User: The target is the F0F1 ATP synthase subunit epsilon from Candidatus Dependentiae.

Target sequence: MKFTLISPTGSQVLEINWLEVETATGNFVIQPGHAPLIAPLAPNKEIQLSLEDGSTTIMTLAGGILEVNRDDITLLAYS

Starting minibinder: QQQLVDEFVLEFIKRFKKAFSASTLDERFLLIEILRAVLEELKEESSEAVDRLENLLEYLEENGFKFPFEQ

A model of the two together, with the target as the first chain:
Amino acid sequence: MKFTLISPTGSQVLEINWLEVETATGNFVIQPGHAPLIAPLAPNKEIQLSLEDGSTTIMTLAGGILEVNRDDITLLAYS
Amino acid sequence: QQQLVDEFVLEFIKRFKKAFSASTLDERFLLIEILRAVLEELKEESSEAVDRLENLLEYLEENGFKFPFEQ
Repeated sequence: MKFTLISPTGSQVLEINWLEVETATGNFVIQPGHAPLIAPLAPNKEIQLSLEDGSTTIMTLAGGILEVNRDDITLLAYS
Repeated sequence: QQQLVDEFVLEFIKRFKKAFSASTLDERFLLIEILRAVLEELKEESSEAVDRLENLLEYLEENGFKFPFEQ
């Protein structure tokens, strides 16, 4: 699924298998076909991404807004 | 780069409004803190887009953290 990170310094697009994120309403693992979701991230949390090769990447963010739409993830973030 | 900042701000306003309208009170408080933090990160930027973001925060503070269509 497509993961797009948008920040004041630019954007980055990755193809990922899943995303683990902590939001205000709970900790979620987002997989392909996940129901639509829009929520603020919990502050100063890491997010975890599974890349196509099966490796895992961690990003540290001060906060943001997560939008999920089936196979597309958009994260508006600042650090 | 001003163009990248403006693109972020416009996309942020769009998602902020959508998220805020769909959120519980606690989620709205977190969204306001996010908005303040974004404005702090962009405090040295000057553009119509950043002005719109500042005006959004000011509007919400003056109107009890509600949009006009919620009153």

The structures and binding effects discussed here, however plausible, are computed rather than measured.

What does E11D+A37D do? The binder's Glu11 grazes the target's Leu76, and the binder's Ala37 rests on the target's Tyr78.

Reply: The modelled interface is essentially unchanged, so the starting design stays. Binder Asp11 packs against target Leu76, and Asp37 hydrogen-bonds to target Tyr78. Contacts lost elsewhere, with target Ile38 and Pro8, may offset those gains.

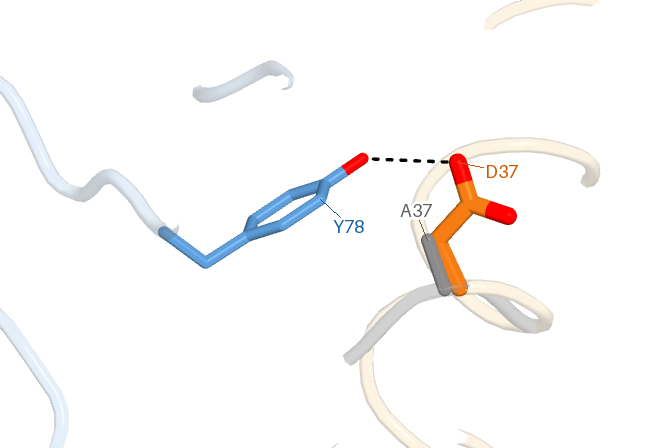
A37D beside target Tyr78, with the old side chain gray, the new one orange and the target blue. Only one of the repeated predictions is pictured each time, with dashes for its possible hydrogen bonds; the text goes by what most predictions agree on, which may be fewer bonds.

User: What about V5L+F8A? Binder Val5 just reaches target Pro8, while Phe8 lies against target Ile6, Ser7, Pro8 and Leu76.

Reply: The modelled interface deteriorates sharply, and the mutant has no reliable placement. Alanine probably leaves the ring's largely nonpolar site empty, though V5L may contribute.

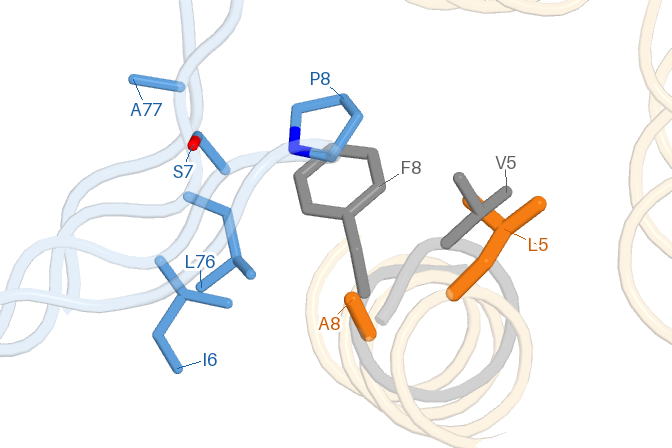
F8A+V5L overlaid on the earlier pose, with target Ile6, Pro8 and Leu76.

User: And A19W+A37I? These binder alanines touch target Ile38 and Tyr78, respectively.

Reply: This pair makes the modelled interface much worse. Binder Trp19 reaches target Ile38, Ile65 and Leu76 and hydrogen-bonds to Glu67, while Ile37 stays on target Tyr78. Binder Arg15, Phe16 and Lys18 all lose contacts, suggesting that the bulky indole displaces its neighbours.

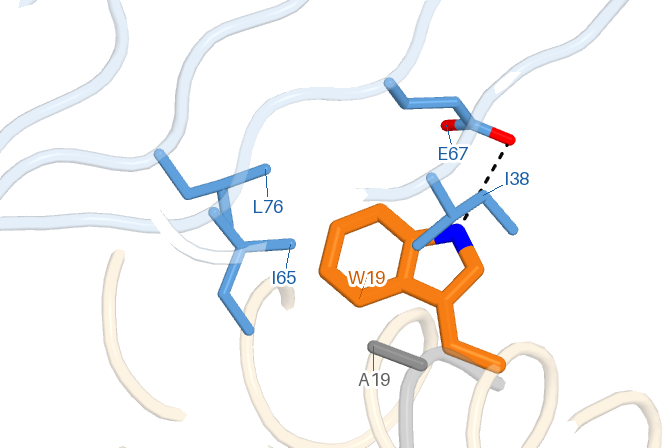
A19W among target Ile38, Ile65, Glu67 and Leu76.

User: How does A19F+I34F fare? Binder Ala19 meets target Ile38, and Ile34 meets target Pro40 and Tyr78.

Reply: The modelled interface deteriorates greatly. Binder Phe19 covers target Ile38 through Pro40, and Phe34 spreads over target Gly63 through Ile65 and Leu76 through Tyr78. Binder Arg15 and Lys18 again lose target Ile38, so large rings may crowd the existing fit.

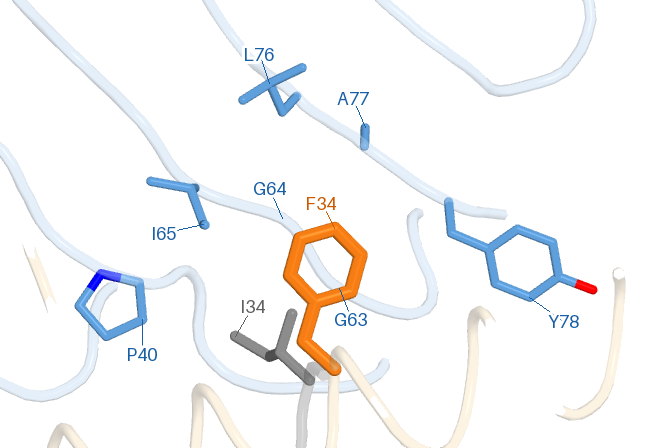
I34F with target Pro40, Gly64, Ile65, Leu76 and Tyr78.

User: What happens with V5P+F12P+K18L? Binder Val5 grazes target Pro8, Phe12 touches target Ile65, and Lys18 touches target Ile38 and forms a salt bridge with Glu67.

Reply: There is a severe deterioration in the modelled interface, and no dependable pose emerges. Proline cannot donate a backbone hydrogen bond, so these edits probably disrupt the binder's first helix as well as removing the salt bridge.

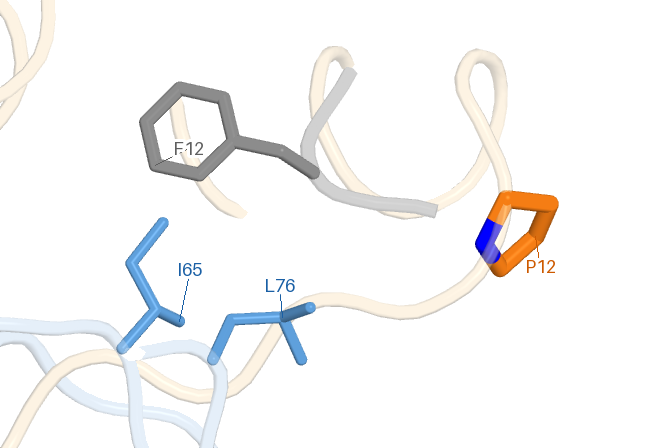
F12P overlaid on the earlier pose, near target Ile65 and Leu76.

User: What about R15T+I34T+A37G? Binder Arg15 touches target Ile38 and Leu76 and pairs with Glu67. Binder Ile34 meets target Pro40 and Tyr78, and Ala37 shares that tyrosine.

Reply: The modelled interface improves, making this the best design so far, and all three edits carry forward. Binder Thr15 sits on target Ile65 and Leu76, Thr34 meets target Gly64, and Gly37 hardly reaches target Tyr78. Binder Leu4, Phe8 and Glu11 gain contacts with target Thr9, Ala77 and Leu76, respectively. Smaller side chains may let both helices settle against the target's strands, although no single edit can take the credit.

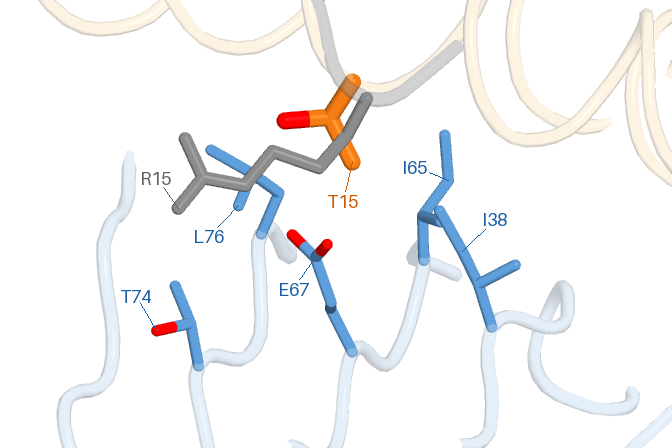
R15T with target Ile38, Ile65, Glu67 and Leu76.

User: From that design, what does L30V+L31Q+G37N do? Binder Leu30 touches target Ala24, Pro40 and Pro43, Leu31 touches target Pro40 and Ile65, and Gly37 skims target Tyr78.

Reply: The modelled interface deteriorates badly, and the binder shifts. Its Asn37 hydrogen-bonds to target Tyr78, but Val30 loses target Pro43 and Gln31 loses target Ile65. The new bond apparently cannot replace the leucines' hydrophobic packing.

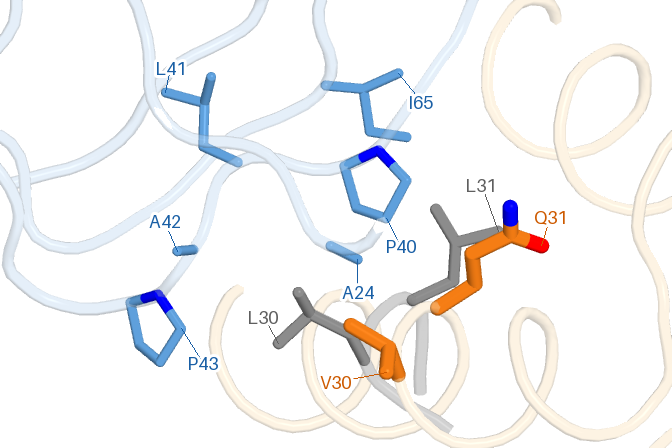
L30V+L31Q with target Ala24, Pro40, Pro43 and Ile65.

User: And F8L+T34Q? Binder Phe8 now contacts target Ile6, Ser7, Pro8, Leu76 and Ala77, while Thr34 sits on target Gly64.

Reply: A large deterioration follows in the modelled interface, with no convincing docked arrangement. Leucine may lack the ring's reach, and glutamine may be too long for the space beside target Gly64.

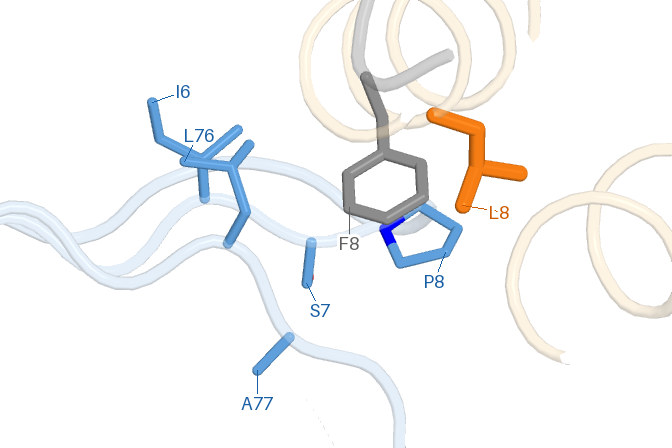
F8L overlaid on the earlier pose, with target Ile6, Pro8 and Leu76.

User: What about Q1S+E54K? Neither binder Gln1, at the chain's start, nor Glu54, in its third helix, contacts the target consistently.

Reply: The modelled interface improves, and both edits join the best design so far. Neither new residue makes a steady target contact, so the contacts do not explain the gain.

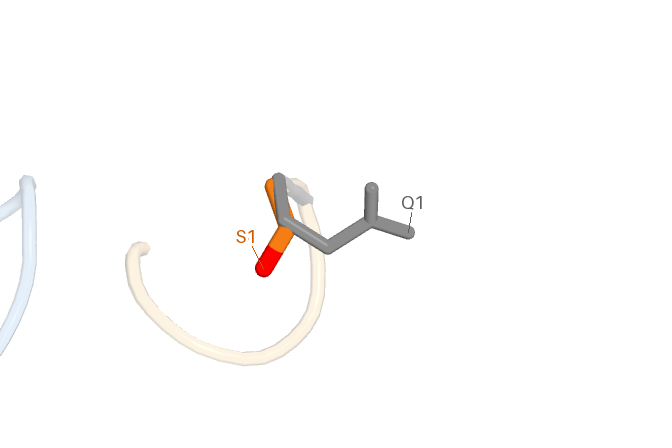
Q1S, with no target residue near enough to draw.

User: How does F8W+L31A compare with that? Binder Phe8 occupies its site between target Ile6 and Leu76, and Leu31 spans target Pro40 and Ile65.

Reply: The modelled interface is far worse. Binder Trp8 adds a hydrogen bond to the backbone of target Ile6 and reaches Tyr78, but Ala31 only brushes target Pro40. The pose shifts, and binder Leu4 leaves target Thr9 and Gly10. An oversized ring, lost leucine packing or both could be responsible.

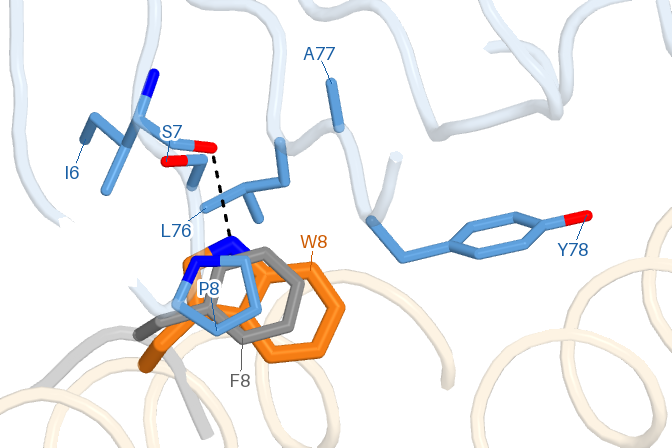
F8W with target Ile6, Pro8, Leu76 and Tyr78.

User: What of F8L+E27F+L42V? Binder Phe8 and Leu42 both touch target Pro8, and Glu27 lies against target Thr25 and Pro40.

Reply: The modelled interface deteriorates steeply, leaving the binder's position uncertain. Loss of the Phe8 ring is again a plausible cause, though the other edits could matter.

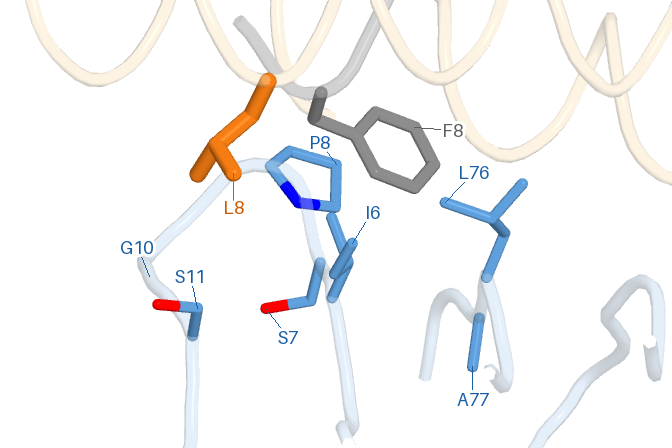
F8L with target Ile6, Pro8, Gly10 and Leu76.

User: What does T34M+G37I+E41Y do? Along the binder's second helix, Thr34 meets target Gly64, Gly37 skims target Tyr78, and Glu41 rests on that same tyrosine.

Reply: With this mutant the modelled interface deteriorates. Binder Met34 reaches target Pro40, Gly64, Ile65 and Tyr78, Ile37 presses on target Tyr78, and Tyr41 covers target Tyr78 and Ser79. Earlier in the helix, however, binder Glu27 loses target Pro40, and Leu30 loses target Pro40 and Pro43. Added bulk along one stretch may lever the neighbouring stretch away.

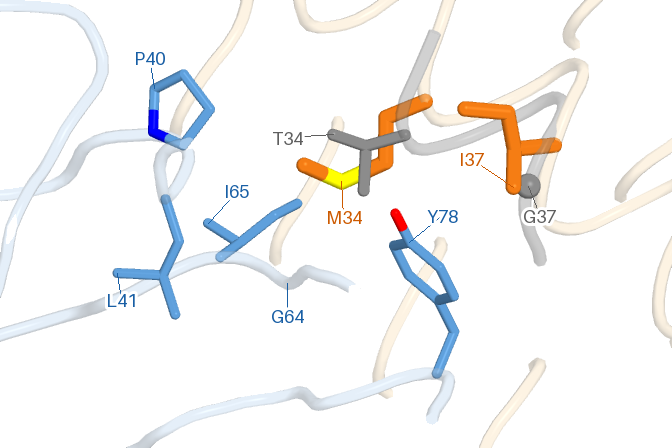
T34M+G37I with target Pro40, Gly64, Ile65 and Tyr78.

User: And E27R+L30Q? Binder Glu27 meets target Thr25 and Pro40, and Leu30 meets target Ala24, Pro40 and Pro43.

Reply: The modelled interface holds about level, and neither edit is kept. Binder Arg27 stays on target Pro40 and hydrogen-bonds to Thr25 and the Ile38 backbone, while binder Gln30 retains only target Ala24. The new polar contacts may balance the lost packing.

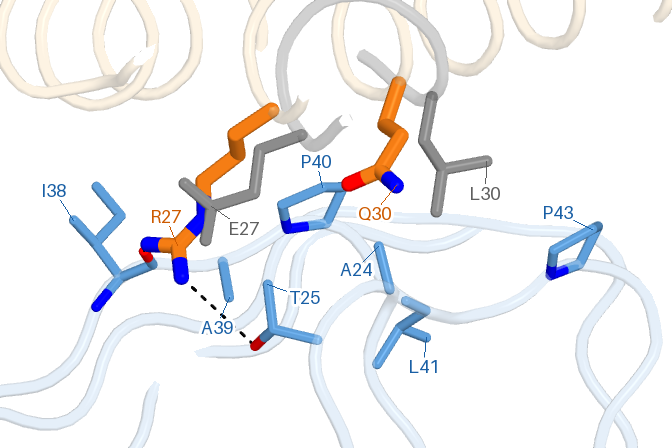
E27R+L30Q with target Ala24, Thr25, Ile38, Pro40 and Pro43.

User: How does F8L+K18Q+A19K fare? Binder Phe8 lies between target Ile6 and Leu76. Binder Lys18 and Ala19 both touch target Ile38, and the lysine also pairs with target Glu67.

Reply: The modelled interface deteriorates severely, and the mutant cannot be placed with confidence. Besides losing the ring, it gives up the charge that formed the salt bridge and puts a long side chain where alanine sat. Any of these could contribute, but the result matches the earlier mutants carrying F8L.

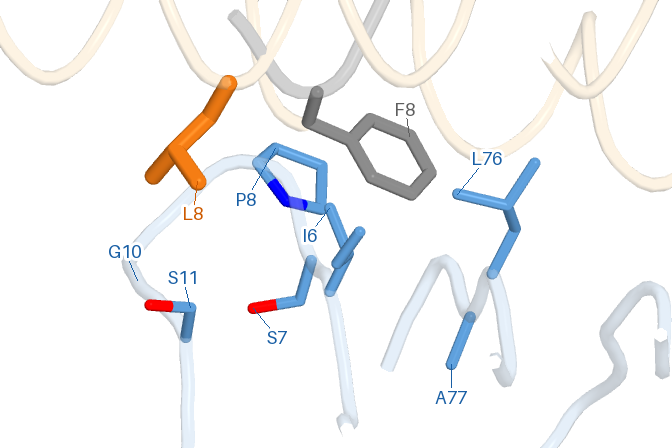
F8L near target Ile6, Ser7, Pro8 and Leu76.

User: What about F8V+E27L? Binder Phe8 spans target Ile6 through Pro8 as well as Leu76 and Ala77, and Glu27 touches target Thr25 and Pro40.

Reply: The deterioration in the modelled interface is large. Binder Val8 keeps only target Ile6, binder Leu4 leaves target Thr9 and Gly10, and binder Glu11 leaves target Leu76. Binder Leu27 retains the glutamate's contacts and adds target Ala24, so the likelier cause is that valine is too short to fill the ring's site.

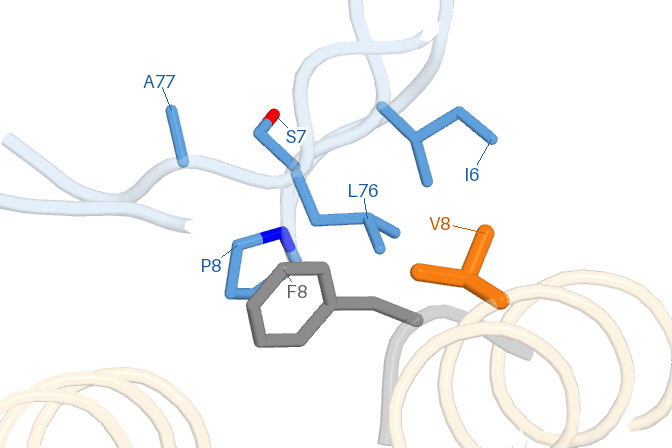
F8V with target Ile6, Pro8, Leu76 and Ala77.

User: And V5I+E27D+L42F? Binder Val5 grazes target Pro8, Leu42 lies against that proline, and Glu27 meets target Thr25 and Pro40.

Reply: The modelled interface deteriorates. Binder Ile5 and Phe42 gain no new partners despite their size, and Asp27 keeps target Pro40 but loses Thr25. Aspartate's shorter reach may be the reason, though its effect cannot be separated from the other edits.

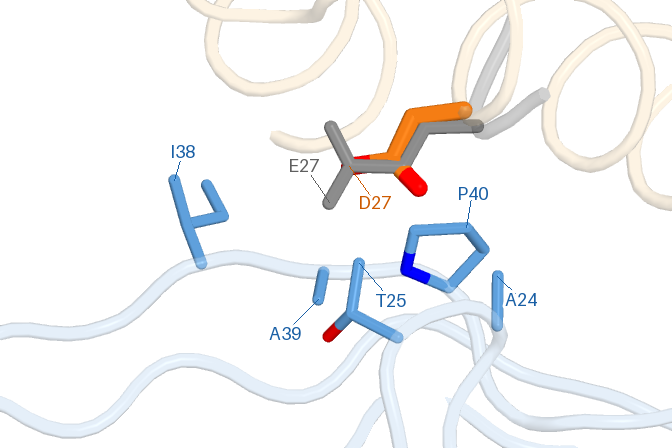
E27D with target Ala24, Thr25 and Pro40.

User: What happens with F8L+T15Y+L31K? Binder Phe8 sits among target Ile6, Pro8 and Leu76, Thr15 touches target Ile65 and Leu76, and Leu31 touches target Pro40 and Ile65.

Reply: These edits bring a steep deterioration in the modelled interface, with no trustworthy pose. On top of the missing ring at binder position 8, tyrosine may crowd the threonine's space, and lysine brings a charge to a nonpolar patch where shedding its water would be costly.

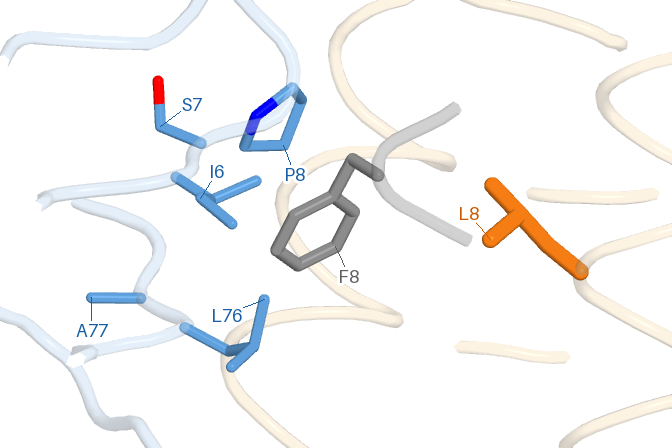
F8L overlaid on the earlier pose, near target Ile6, Pro8, Leu76 and Ala77.

User: What of V5I+L30E+G37A? Binder Val5 and Gly37 only brush target Pro8 and Tyr78, respectively, while Leu30 contacts target Ala24, Pro40 and Pro43.

Reply: Here the modelled interface deteriorates. Binder Ile5 and Ala37 make fuller contact with target Pro8 and Tyr78, but Glu30 loses target Pro43, and binder Glu27 slips off target Pro40. A carboxylate probably suits this proline-lined surface poorly, and it may also repel binder Glu27 one helical turn away.

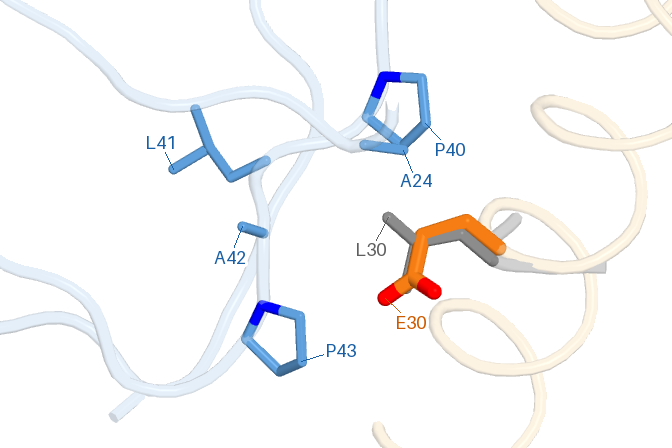
L30E with target Ala24, Pro40 and Pro43.

User: And L30W+L31K? Both binder leucines touch target Pro40, with Leu30 also on target Ala24 and Pro43 and Leu31 also on target Ile65.

Reply: The modelled interface deteriorates greatly. Binder Trp30 keeps only target Ala24, Lys31 loses target Ile65, and binder Glu27 leaves target Pro40. Tryptophan may fit poorly beside the prolines, while lysine, like glutamine and alanine before it, seems unable to replace the hydrophobic bridge made by binder Leu31.

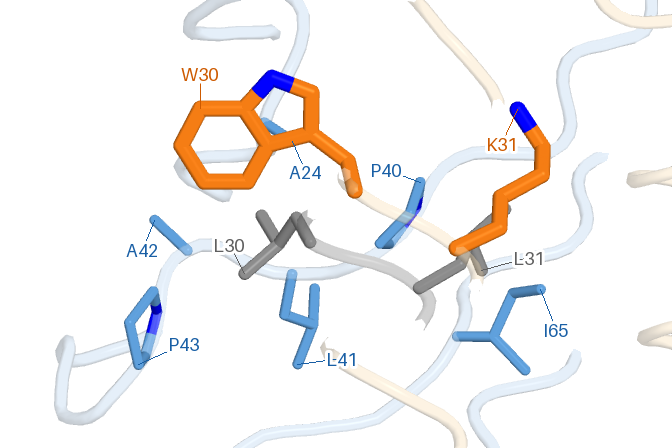
L30W+L31K with target Ala24, Pro40, Pro43 and Ile65.

User: Which design is best overall, and what does this target want from a binder?

Reply: The best carries Q1S+R15T+I34T+A37G+E54K. Its modelled interface improves greatly on the starting one and is predicted with confidence.

Final sequence: SQQLVDEFVLEFIKTFKKAFSASTLDERFLLIETLRGVLEELKEESSEAVDRLKNLLEYLEENGFKFPFEQ

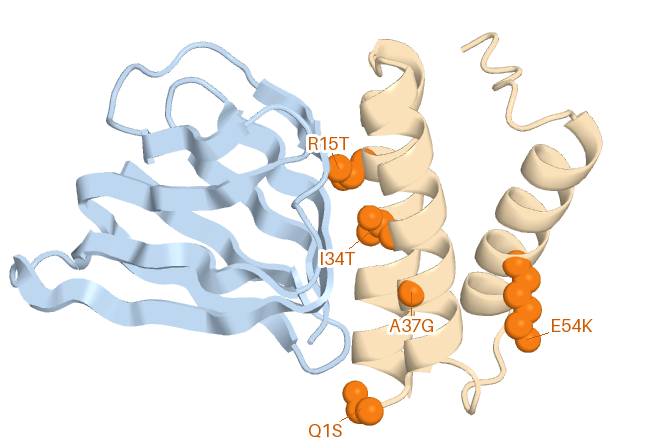
The final complex, with the target pale blue, the binder pale orange and the side chains that differ from the start as orange spheres.

The predictions favor two helices lying close against a mostly nonpolar surface. The clearest preference is for phenylalanine at binder position 8, among target Ile6, Ser7, Pro8, Leu76 and Ala77, followed by leucine at 31, across target Pro40 and Ile65. Every mutant replacing either fares far worse, although each includes other edits. Binder Leu30 suits target Ala24, Pro40 and Pro43, though glutamine is tolerated alongside Arg27. Binder position 27 appears to suit a long polar side chain that reaches target Thr25.

The favored design also keeps binder Phe12 and Phe16 on target Ile65, and binder Lys18 paired with target Glu67. Around these contacts it uses small residues: Ala19 and, as a set, Thr15, Thr34 and Gly37. The predictions argue against large rings at binder positions 19 and 34, charge at 30 or 31, and prolines in the first helix. Extra contacts from a bigger side chain tend not to help when its neighbours lose theirs.